An arginine projects from a helix of the target, a Rap1a immunity protein domain-containing protein, and meets both chains of the starting antibody Fv.

Target sequence: MRLLPLVIMLSACAVCQAQGTRTWHFTGAELVAALEGRMPSELRDASRSRQFSSSYAQAYVVGIADQTQGTVWCTPTGVLPHELKDRVYSYLSKLPTSRLAENAGPLVSEALHQAFACR

Starting antibody: VH: QVQLVQSGAEVKKPGASVKVSCKASGYTFTNKTFNWMRQAPGQGLEWMGWILRVDGKTKYADKFQGRVTFTLDTSISTAYMELSRLRSDDTAVYYCAREGGQDTFQFAYWGQGTLVTVSS VL: DVVMTQSPLSLPVTLGQPASISCRSSQSLLFDDDNTLLHWYLQKPGQSPQLLIYKVSNRASGVPDRFSGSGSGTDFTLKISRVEAEDVGVYYCMQGIGAPDTFGQGTKLEIK

Computed backbone of the complex, before any changes:
């Protein structure tokens, strides 16, 4: 169901990942920058900018983790938010640059699966 | 182990520019920042800014804004710092450094330093 | 900018004796989740700086256990339990809470 291009003029959404306009929030590269406290923001205080960036990135990661727990990744006990964030960062830090241009959401899922595979 | 090797010492006249290189080796060239610091003779350390490996975006300390440019050549794992309109008080050892971890913002790996002398 | 103030600026010590270096920041260095972003570097004569302690109390790889760090909020201390000849150099504290990353003035440790 690639949507309804005849009714909805947005069949080109599959094209946006190539180069042009995209409809998702982070590339892998942008998430790496946010995890490092370097996400662009309108905050004037540099110390608050780092804290905002890091917290924002953590929330992004945790949101994907909550949605995918039990299917993509599993643990019999709780995992702390900072451990999820650390595993995602470690995984993304080693990816080729070409992969970091992709949607960060699926890349987070890959990292969680590698670190905490189900079964 | 990550190793950062910088270009050699330079002597410049006031008004000139200097470009210092910093080549990373050891591990795979990772997706972490390159940071630049300097240290005037007998003085403390001063942060100049960073460049992101993943997209080439930069942040410069206010006092260097407009005079400094950071660039990367990822094909040879090398970062560059160019400082223009040199003054005698730009005489310093210039260091590149890389962060060791996430959310810690410490500099775990340092280049050997590059002395830039500006004769006034 | 966060101002980092070290004391003493000059620290002559007898070999085998303890040494202590103080660092104070102009604002709290608490980042999040109990992370406090205060780091210590040693610059030995003629060398580049090297990471010694990160996040107040964590020794970097290869750093002897005679080095320890403590403190919280705005006040921090680096201790050397027994000074050795190889410990000579300038010690810097640094904050990582926000750009520009700022260093203390340095404490020059010398053997008397």
């Amino acid at each position: 169901m690639r949507l309804l291009p005849l009714v909805i003029m947005l069949s080109a959404c599959a094209v946006c990942q190539a180069q042009g306009t995209r409809t998702w929030h982070f590339t892998g590269a942008e998430l790496v920058a946010a995890l490092e406290g370097r996400m662009p923001s309108e905050l004037r205080d540099a110390s608050r900018s780092r804290q905002f960036s890091s917290s924002y990135a953590q929330a992004y990661v945790v949101g994907i983790a909550d949605q995918t727990q039990g299917t993509v990744w599993c643990t019999p006990t709780g995992v702390l938010p900072h451990e999820l964030k650390d595993r995602v960062y470690s995984y993304l830090s080693k990816l080729p640059t070409s992969r970091l241009a992709e949607n960060a959401g699926p890349l987070v899922s890959e990292a969680l699966h590698q670190a905490f595979a189900c079964r | 182990q990550v190793q950062l090797v910088q270009s050699g010492a330079e002597v410049k006249k006031p008004g000139a520019s200097v470009k210092v290189s910093c080549k990373a080796s050891g591990y795979t060239f990772t997706n972490k920042t390159f940071n630049w610091m300097r240290q005037a003779p007998g003085q403390g350390l001063e942060w100049m800014g960073w460049i992101l490996r993943v997209d080439g975006k930069t942040k410069y300390a206010d006092k260097f804004q407009g005079r400094v440019t950071f660039t990367l050549d990822t094909s040879i794992s090398t970062a560059y710092m160019e400082l223009s309109r040199l003054r005698s008080d730009d005489t310093a050892v210039y260091y590149c450094a890389r962060e060791g971890g996430q959310d810690t913002f410490q500099f775990a790996y340092w280049g050997q330093g590059t002395l830039v002398t500006v004769s006034s | 900018d966060v101002v980092m103030t070290q004391s003493p600026l000059s620290l002559p010590v007898t070999l085998g004796q303890p040494a202590s270096i103080s660092c104070r920041s102009s604002q709290s260095l608490l980042f999040d989740d109990d992370n406090t972003l205060l780091h210590w570097y040693l610059q030995k004569p003629g060398q580049s700086p090297q990471l010694l302690i990160y996040k107040v109390s964590n020794r970097a790889s290869g750093v002897p256990d005679r080095f320890s760090g403590s403190g919280s909020g705005t006040d921090f201390t680096l201790k050397i339990s027994r000074v050795e000849a190889e410990d000579v150099g300038v010690y810097y504290c640094m904050q990582g809470i926000g750009a520009p990353d700022t260093f203390g003035q340095g404490t020059k440790l010398e053997i008397k």

Every binding verdict here, like every structure, is computed rather than measured. Numbering runs sequentially along each chain, making that arginine target Arg50. Each mutant is built on the best design so far, the baseline, and compared with it.

What follows from heavy-chain N31T with light-chain Q27E/F31L? Heavy-chain Asn31 hydrogen-bonds to the backbone of target Leu92, Ser93 and Leu95. Light-chain Gln27 grazes target Ser47, while light-chain Phe31 lies against target Arg50, Gln51 and Ser54.

Prediction: The mutant ranks lower, and the baseline stays. The model cannot place it reliably, so neither new contacts nor a single culprit can be identified.

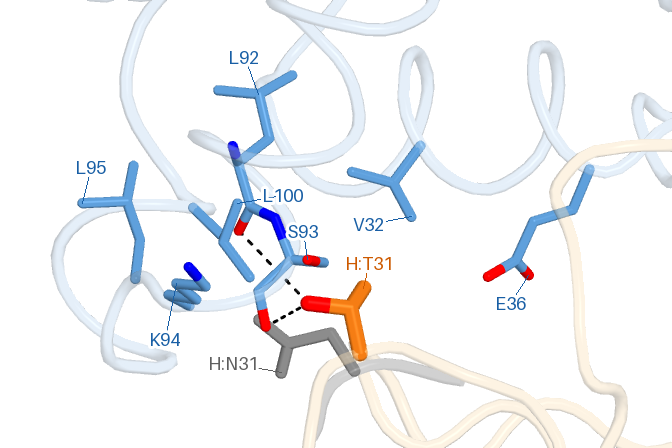
Heavy-chain N31T, with the old side chain gray, the new one orange, and target residues including Leu92, Ser93 and Leu95 blue. Only one of the repeated predictions is pictured each time, with dashes for its possible hydrogen bonds; the text goes by what most predictions agree on, which may be fewer bonds.

How does heavy-chain Q102A fare? This CDR-H3 glutamine rests on target Lys85 and Tyr89.

Prediction: Predicted affinity is higher, and the replacement is kept. Alanine retains the Tyr89 contact, while heavy-chain Asn31 and Thr33 gain hydrogen bonds to target Thr97 and Glu36, respectively. Removing a polar amide may let the neighboring loop settle closer.

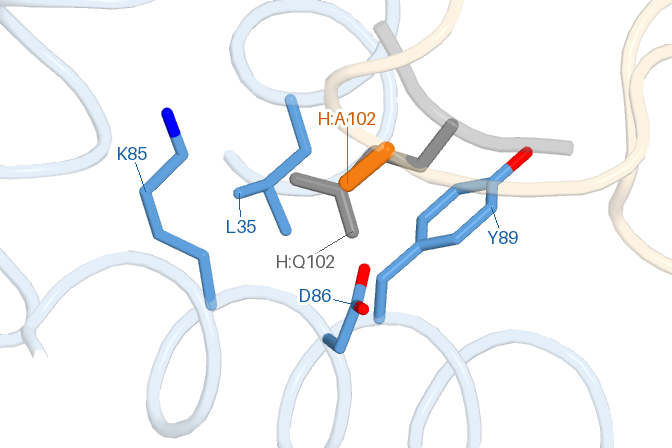
Heavy-chain Q102A beside target Lys85 and Tyr89.

What does light-chain A99E do in CDR-L3, where alanine only brushes target Ala46 and Arg50?

Prediction: It is expected to enhance affinity and joins the baseline. Glutamate forms a salt bridge with Arg50, the likely source of the gain.

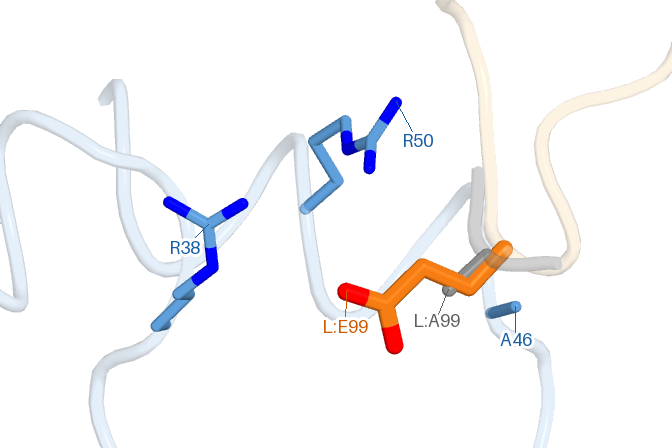
Light-chain A99E with target Arg38, Ala46 and Arg50.

What about heavy-chain A102E, replacing the alanine that touches target Tyr89?

Prediction: The mutant ranks far lower, so alanine remains. No dependable binding geometry emerges. Although target Lys85 is nearby, a carboxylate may be costly to bury beside target Leu35 and Asp86.

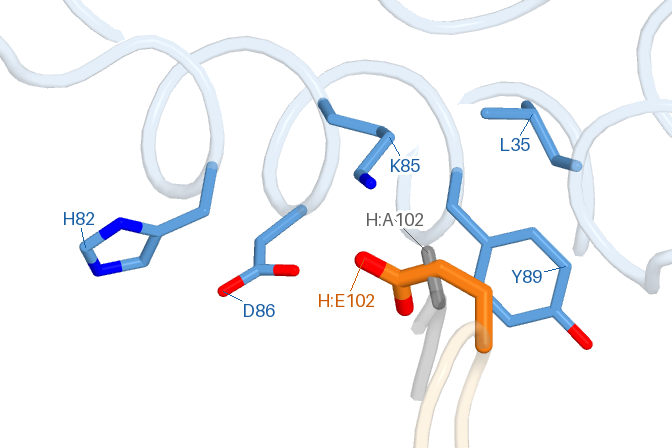
Heavy-chain A102E among target Leu35, Lys85, Asp86 and Tyr89.

Where does heavy-chain T28D rank? The CDR-H1 threonine scarcely reaches target Lys94.

Prediction: It is disfavored by the calculation and dropped. Aspartate contacts Lys94 and forms a salt bridge with it, so the contacts do not explain the decline.

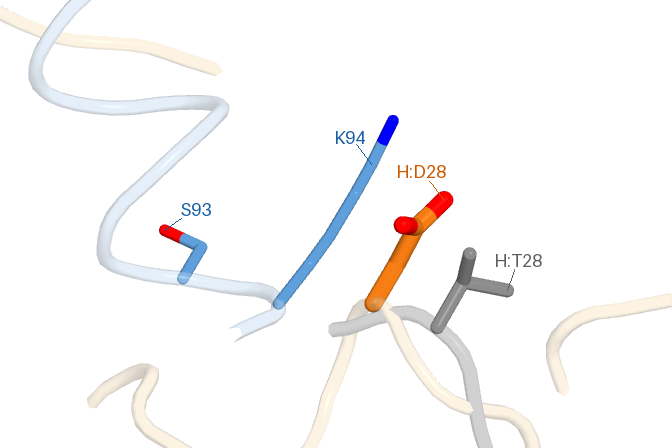
Heavy-chain T28D near target Ser93 and Lys94.

What happens with heavy-chain A102L, which enlarges the side chain resting on target Tyr89?

Prediction: This mutant ranks higher and becomes the baseline. Leucine reaches target Leu35, Glu36, Lys85 and Tyr89, although the neighboring contacts gained with alanine disappear. Leucine outranks alanine, which outranks both glutamine and glutamate, suggesting a pocket that prefers nonpolar carbon.

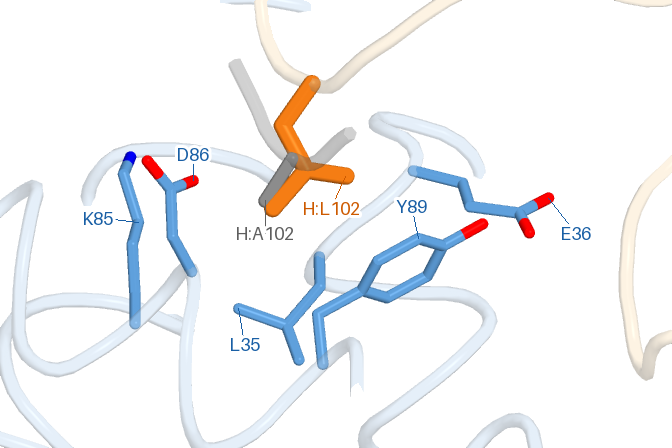
Heavy-chain A102L with target Leu35, Glu36, Lys85 and Tyr89.

How does heavy-chain T30A/L52F/E99R compare? Thr30 skims target Ser93, Leu52 in CDR-H2 leans on target Arg38, and Glu99 in CDR-H3 forms a salt bridge with that same arginine.

Prediction: The calculation favors the combination, and all three replacements carry forward. Heavy-chain Ala30 still skims Ser93, and heavy-chain Phe52 touches target Val32 as well as Arg38. Heavy-chain Arg99 gives up the salt bridge and sits near the like charge of target Arg50, while heavy-chain Asn31 regains its bond to target Thr97. Broader aromatic packing may outweigh the charge penalty, but no mutant separates these effects.

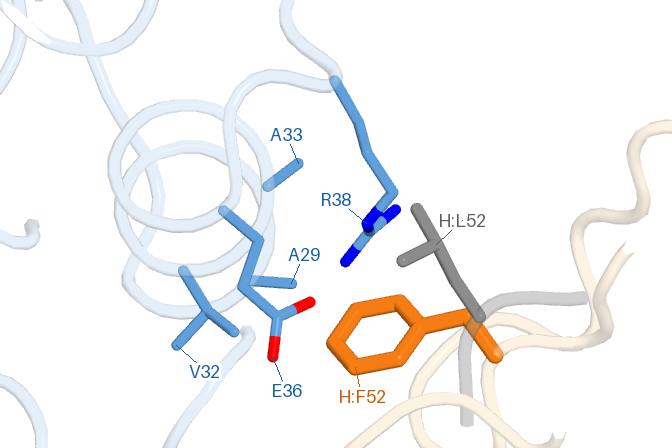
Heavy-chain L52F beside target Val32 and Arg38.

What is the effect of light-chain F31T? The CDR-L1 ring spans target Arg50, Gln51 and Ser54.

Prediction: Predicted affinity is about the same, and the baseline keeps phenylalanine. Threonine touches only Gln51, but a new backbone hydrogen bond from light-chain Asp32 to that glutamine may compensate.

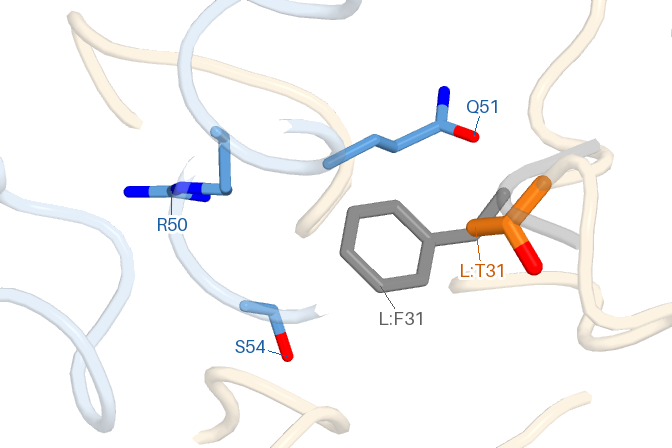
Light-chain F31T facing target Arg50, Gln51 and Ser54.

How does the model treat light-chain I97L, at a CDR-L3 isoleucine lying against target Ser47?

Prediction: The two rank about level, so isoleucine stays. Leucine makes the same contact, suggesting that the exact branching matters little.

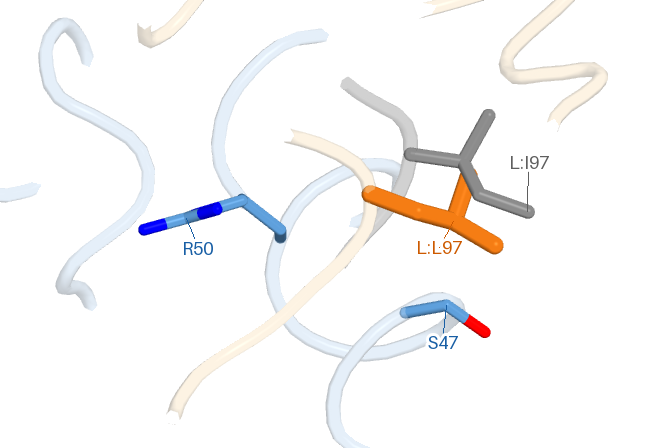
Light-chain I97L near target Ser47 and Arg50.

What comes of heavy-chain K32Y? This CDR-H1 lysine lies along target Tyr89.

Prediction: The replacement is expected to reduce affinity sharply and is discarded. Tyrosine keeps the Tyr89 contact and adds packing and a hydrogen bond with target Ser93, leaving the large loss unexplained.

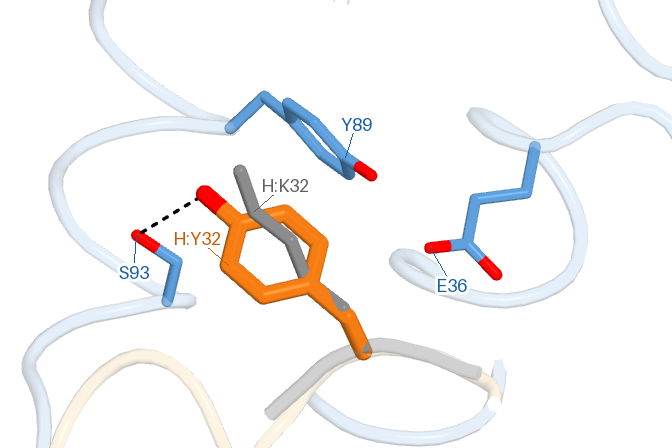
Heavy-chain K32Y with target Glu36, Tyr89 and Ser93.

What if heavy-chain N31F/W50Q accompanies light-chain G98Q? The asparagine bonds to the target backbone and Thr97, the tryptophan rests on target Arg38, and the glycine lightly touches target Ala46, Ser47 and Arg50.

Prediction: By the model, this mutant is less likely to bind, and the baseline holds. Light-chain Gln98 meets Ser47, but heavy-chain Phe31 merely grazes the target and heavy-chain Gln50 has no stable contact. Losing the amide's hydrogen bonds and the tryptophan's packing could both contribute.

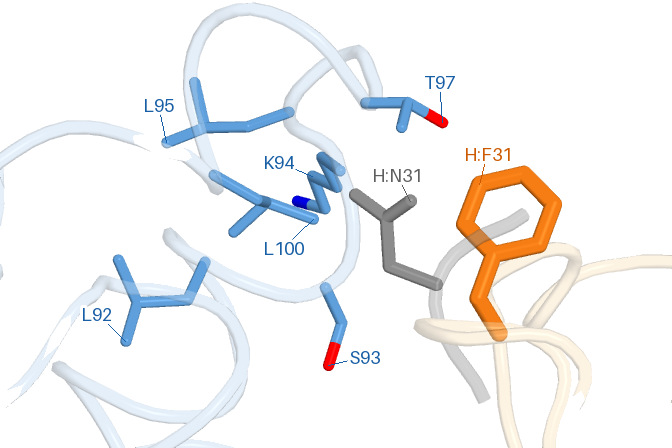
Heavy-chain N31F beside target Leu92, Ser93, Leu95 and Thr97.

Where does light-chain E99W land? In the current baseline, this glutamate makes only glancing contact with target Ala46 and Arg50.

Prediction: Predicted affinity is lower, so glutamate is retained. Tryptophan lies against Arg50, but a negative charge may suit that positive neighborhood better, even without a persistent salt bridge.

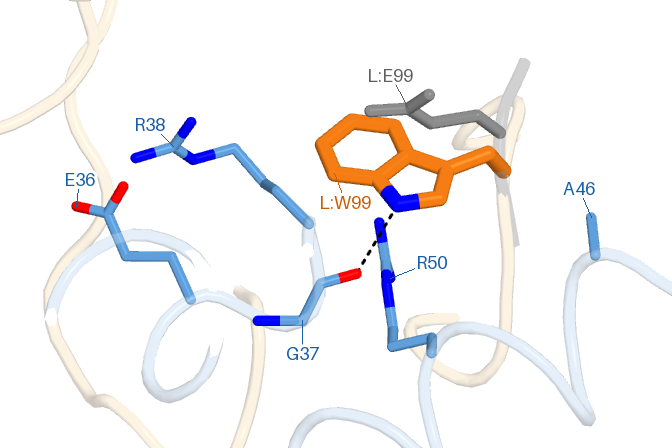
Light-chain E99W near target Arg38, Ala46 and Arg50.

What results from heavy-chain D103Q with light-chain G96Q/G98Q? The aspartate hydrogen-bonds to target Ser54 and pairs with the charge of target Lys85. Light-chain Gly96 bonds through its backbone to target Arg50, and light-chain Gly98 skims the same helix.

Prediction: The calculation strongly disfavors the set, and none of it is kept. Heavy-chain Gln103 trades both interactions for a hydrogen bond to target Asp86. Light-chain Gln96 preserves the backbone bond, and light-chain Gln98 touches target Ser47. The lost salt bridge is a plausible cause, though replacing the glycines could also strain CDR-L3.

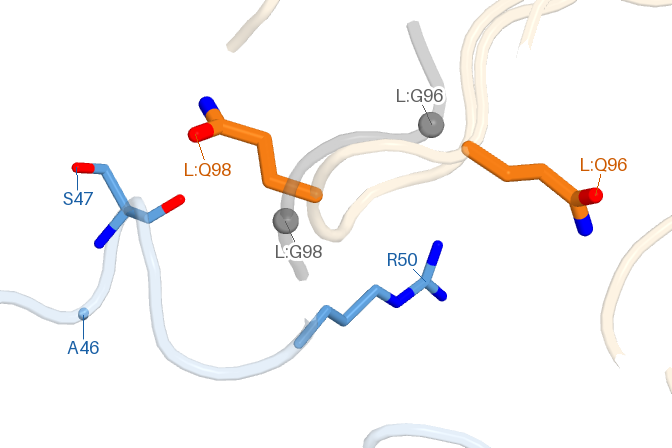
Light-chain G96Q/G98Q with target Ala46, Ser47 and Arg50.

How does light-chain G98A perform alone, replacing the glycine that brushes target Ala46, Ser47 and Arg50?

Prediction: Expected affinity is essentially unchanged, and glycine stays. Alanine sits more closely against Ala46 and Ser47, apparently adding little.

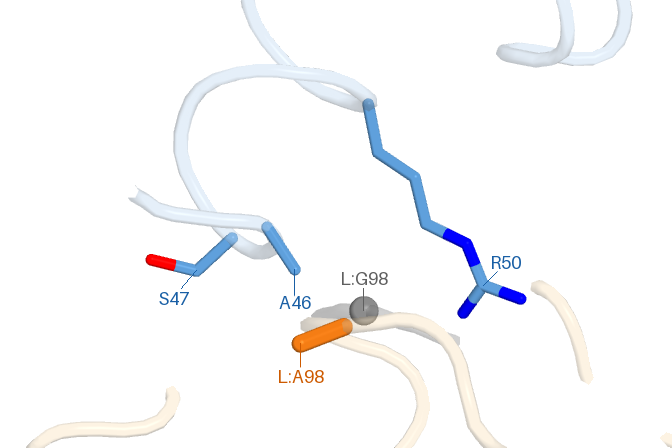
Light-chain G98A beside target Ala46, Ser47 and Arg50.

What about light-chain G98S, which brings a hydroxyl to the same lightly touched patch?

Prediction: It ranks alongside the baseline and is not adopted. Serine contacts target Ser47 while light-chain Ile97 loses that contact, perhaps an even exchange.

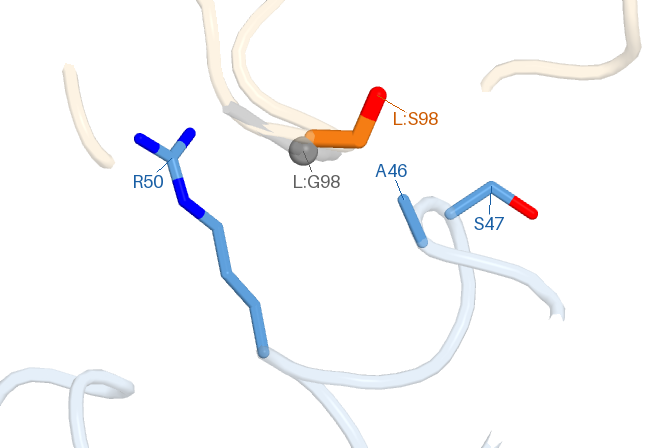
Light-chain G98S facing target Ala46, Ser47 and Arg50.

The best design overall carries heavy-chain T30A/L52F/E99R/Q102L and light-chain A99E. It ranks far higher than the start, and its interface is modelled with confidence.

Final antibody: VH: QVQLVQSGAEVKKPGASVKVSCKASGYTFANKTFNWMRQAPGQGLEWMGWIFRVDGKTKYADKFQGRVTFTLDTSISTAYMELSRLRSDDTAVYYCARRGGLDTFQFAYWGQGTLVTVSS VL: DVVMTQSPLSLPVTLGQPASISCRSSQSLLFDDDNTLLHWYLQKPGQSPQLLIYKVSNRASGVPDRFSGSGSGTDFTLKISRVEAEDVGVYYCMQGIGEPDTFGQGTKLEIK

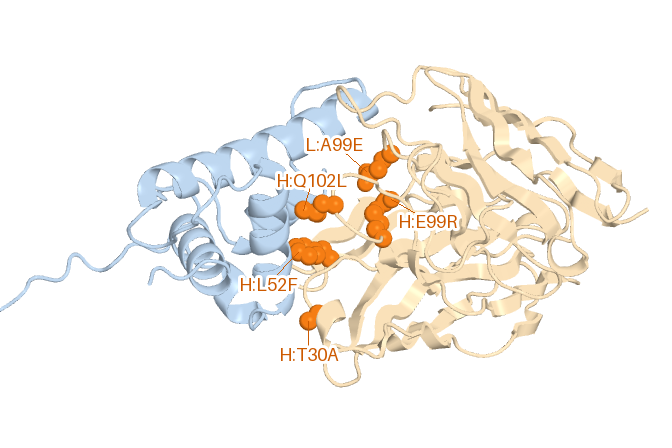
The whole final complex, with the target pale blue, the antibody pale orange, and side chains that differ from the start as orange spheres.

Against this target, the predictions favor a nonpolar side chain at heavy-chain 102, with leucine the best tried against target Leu35, Lys85 and Tyr89. They also favor an acid at light-chain 99, near target Arg50. Aromatic rings at heavy-chain 50 and 52 cover target Arg38, heavy-chain Asn31 bonds to the target backbone, and heavy-chain Asp103 pairs with target Lys85, though the support for these choices comes only from combined replacements. Heavy-chain Phe105 and light-chain Asp101 engage target Arg50 in the model but are never varied.

Light-chain positions 31, 97 and 98 accept the single replacements tried with little predicted change. The calculations argue against an acid at heavy-chain 102 or 28, tyrosine in place of heavy-chain Lys32, and tryptophan at light-chain 99. Several of those add contacts, so an extra salt bridge or hydrogen bond is not enough reason to expect higher affinity.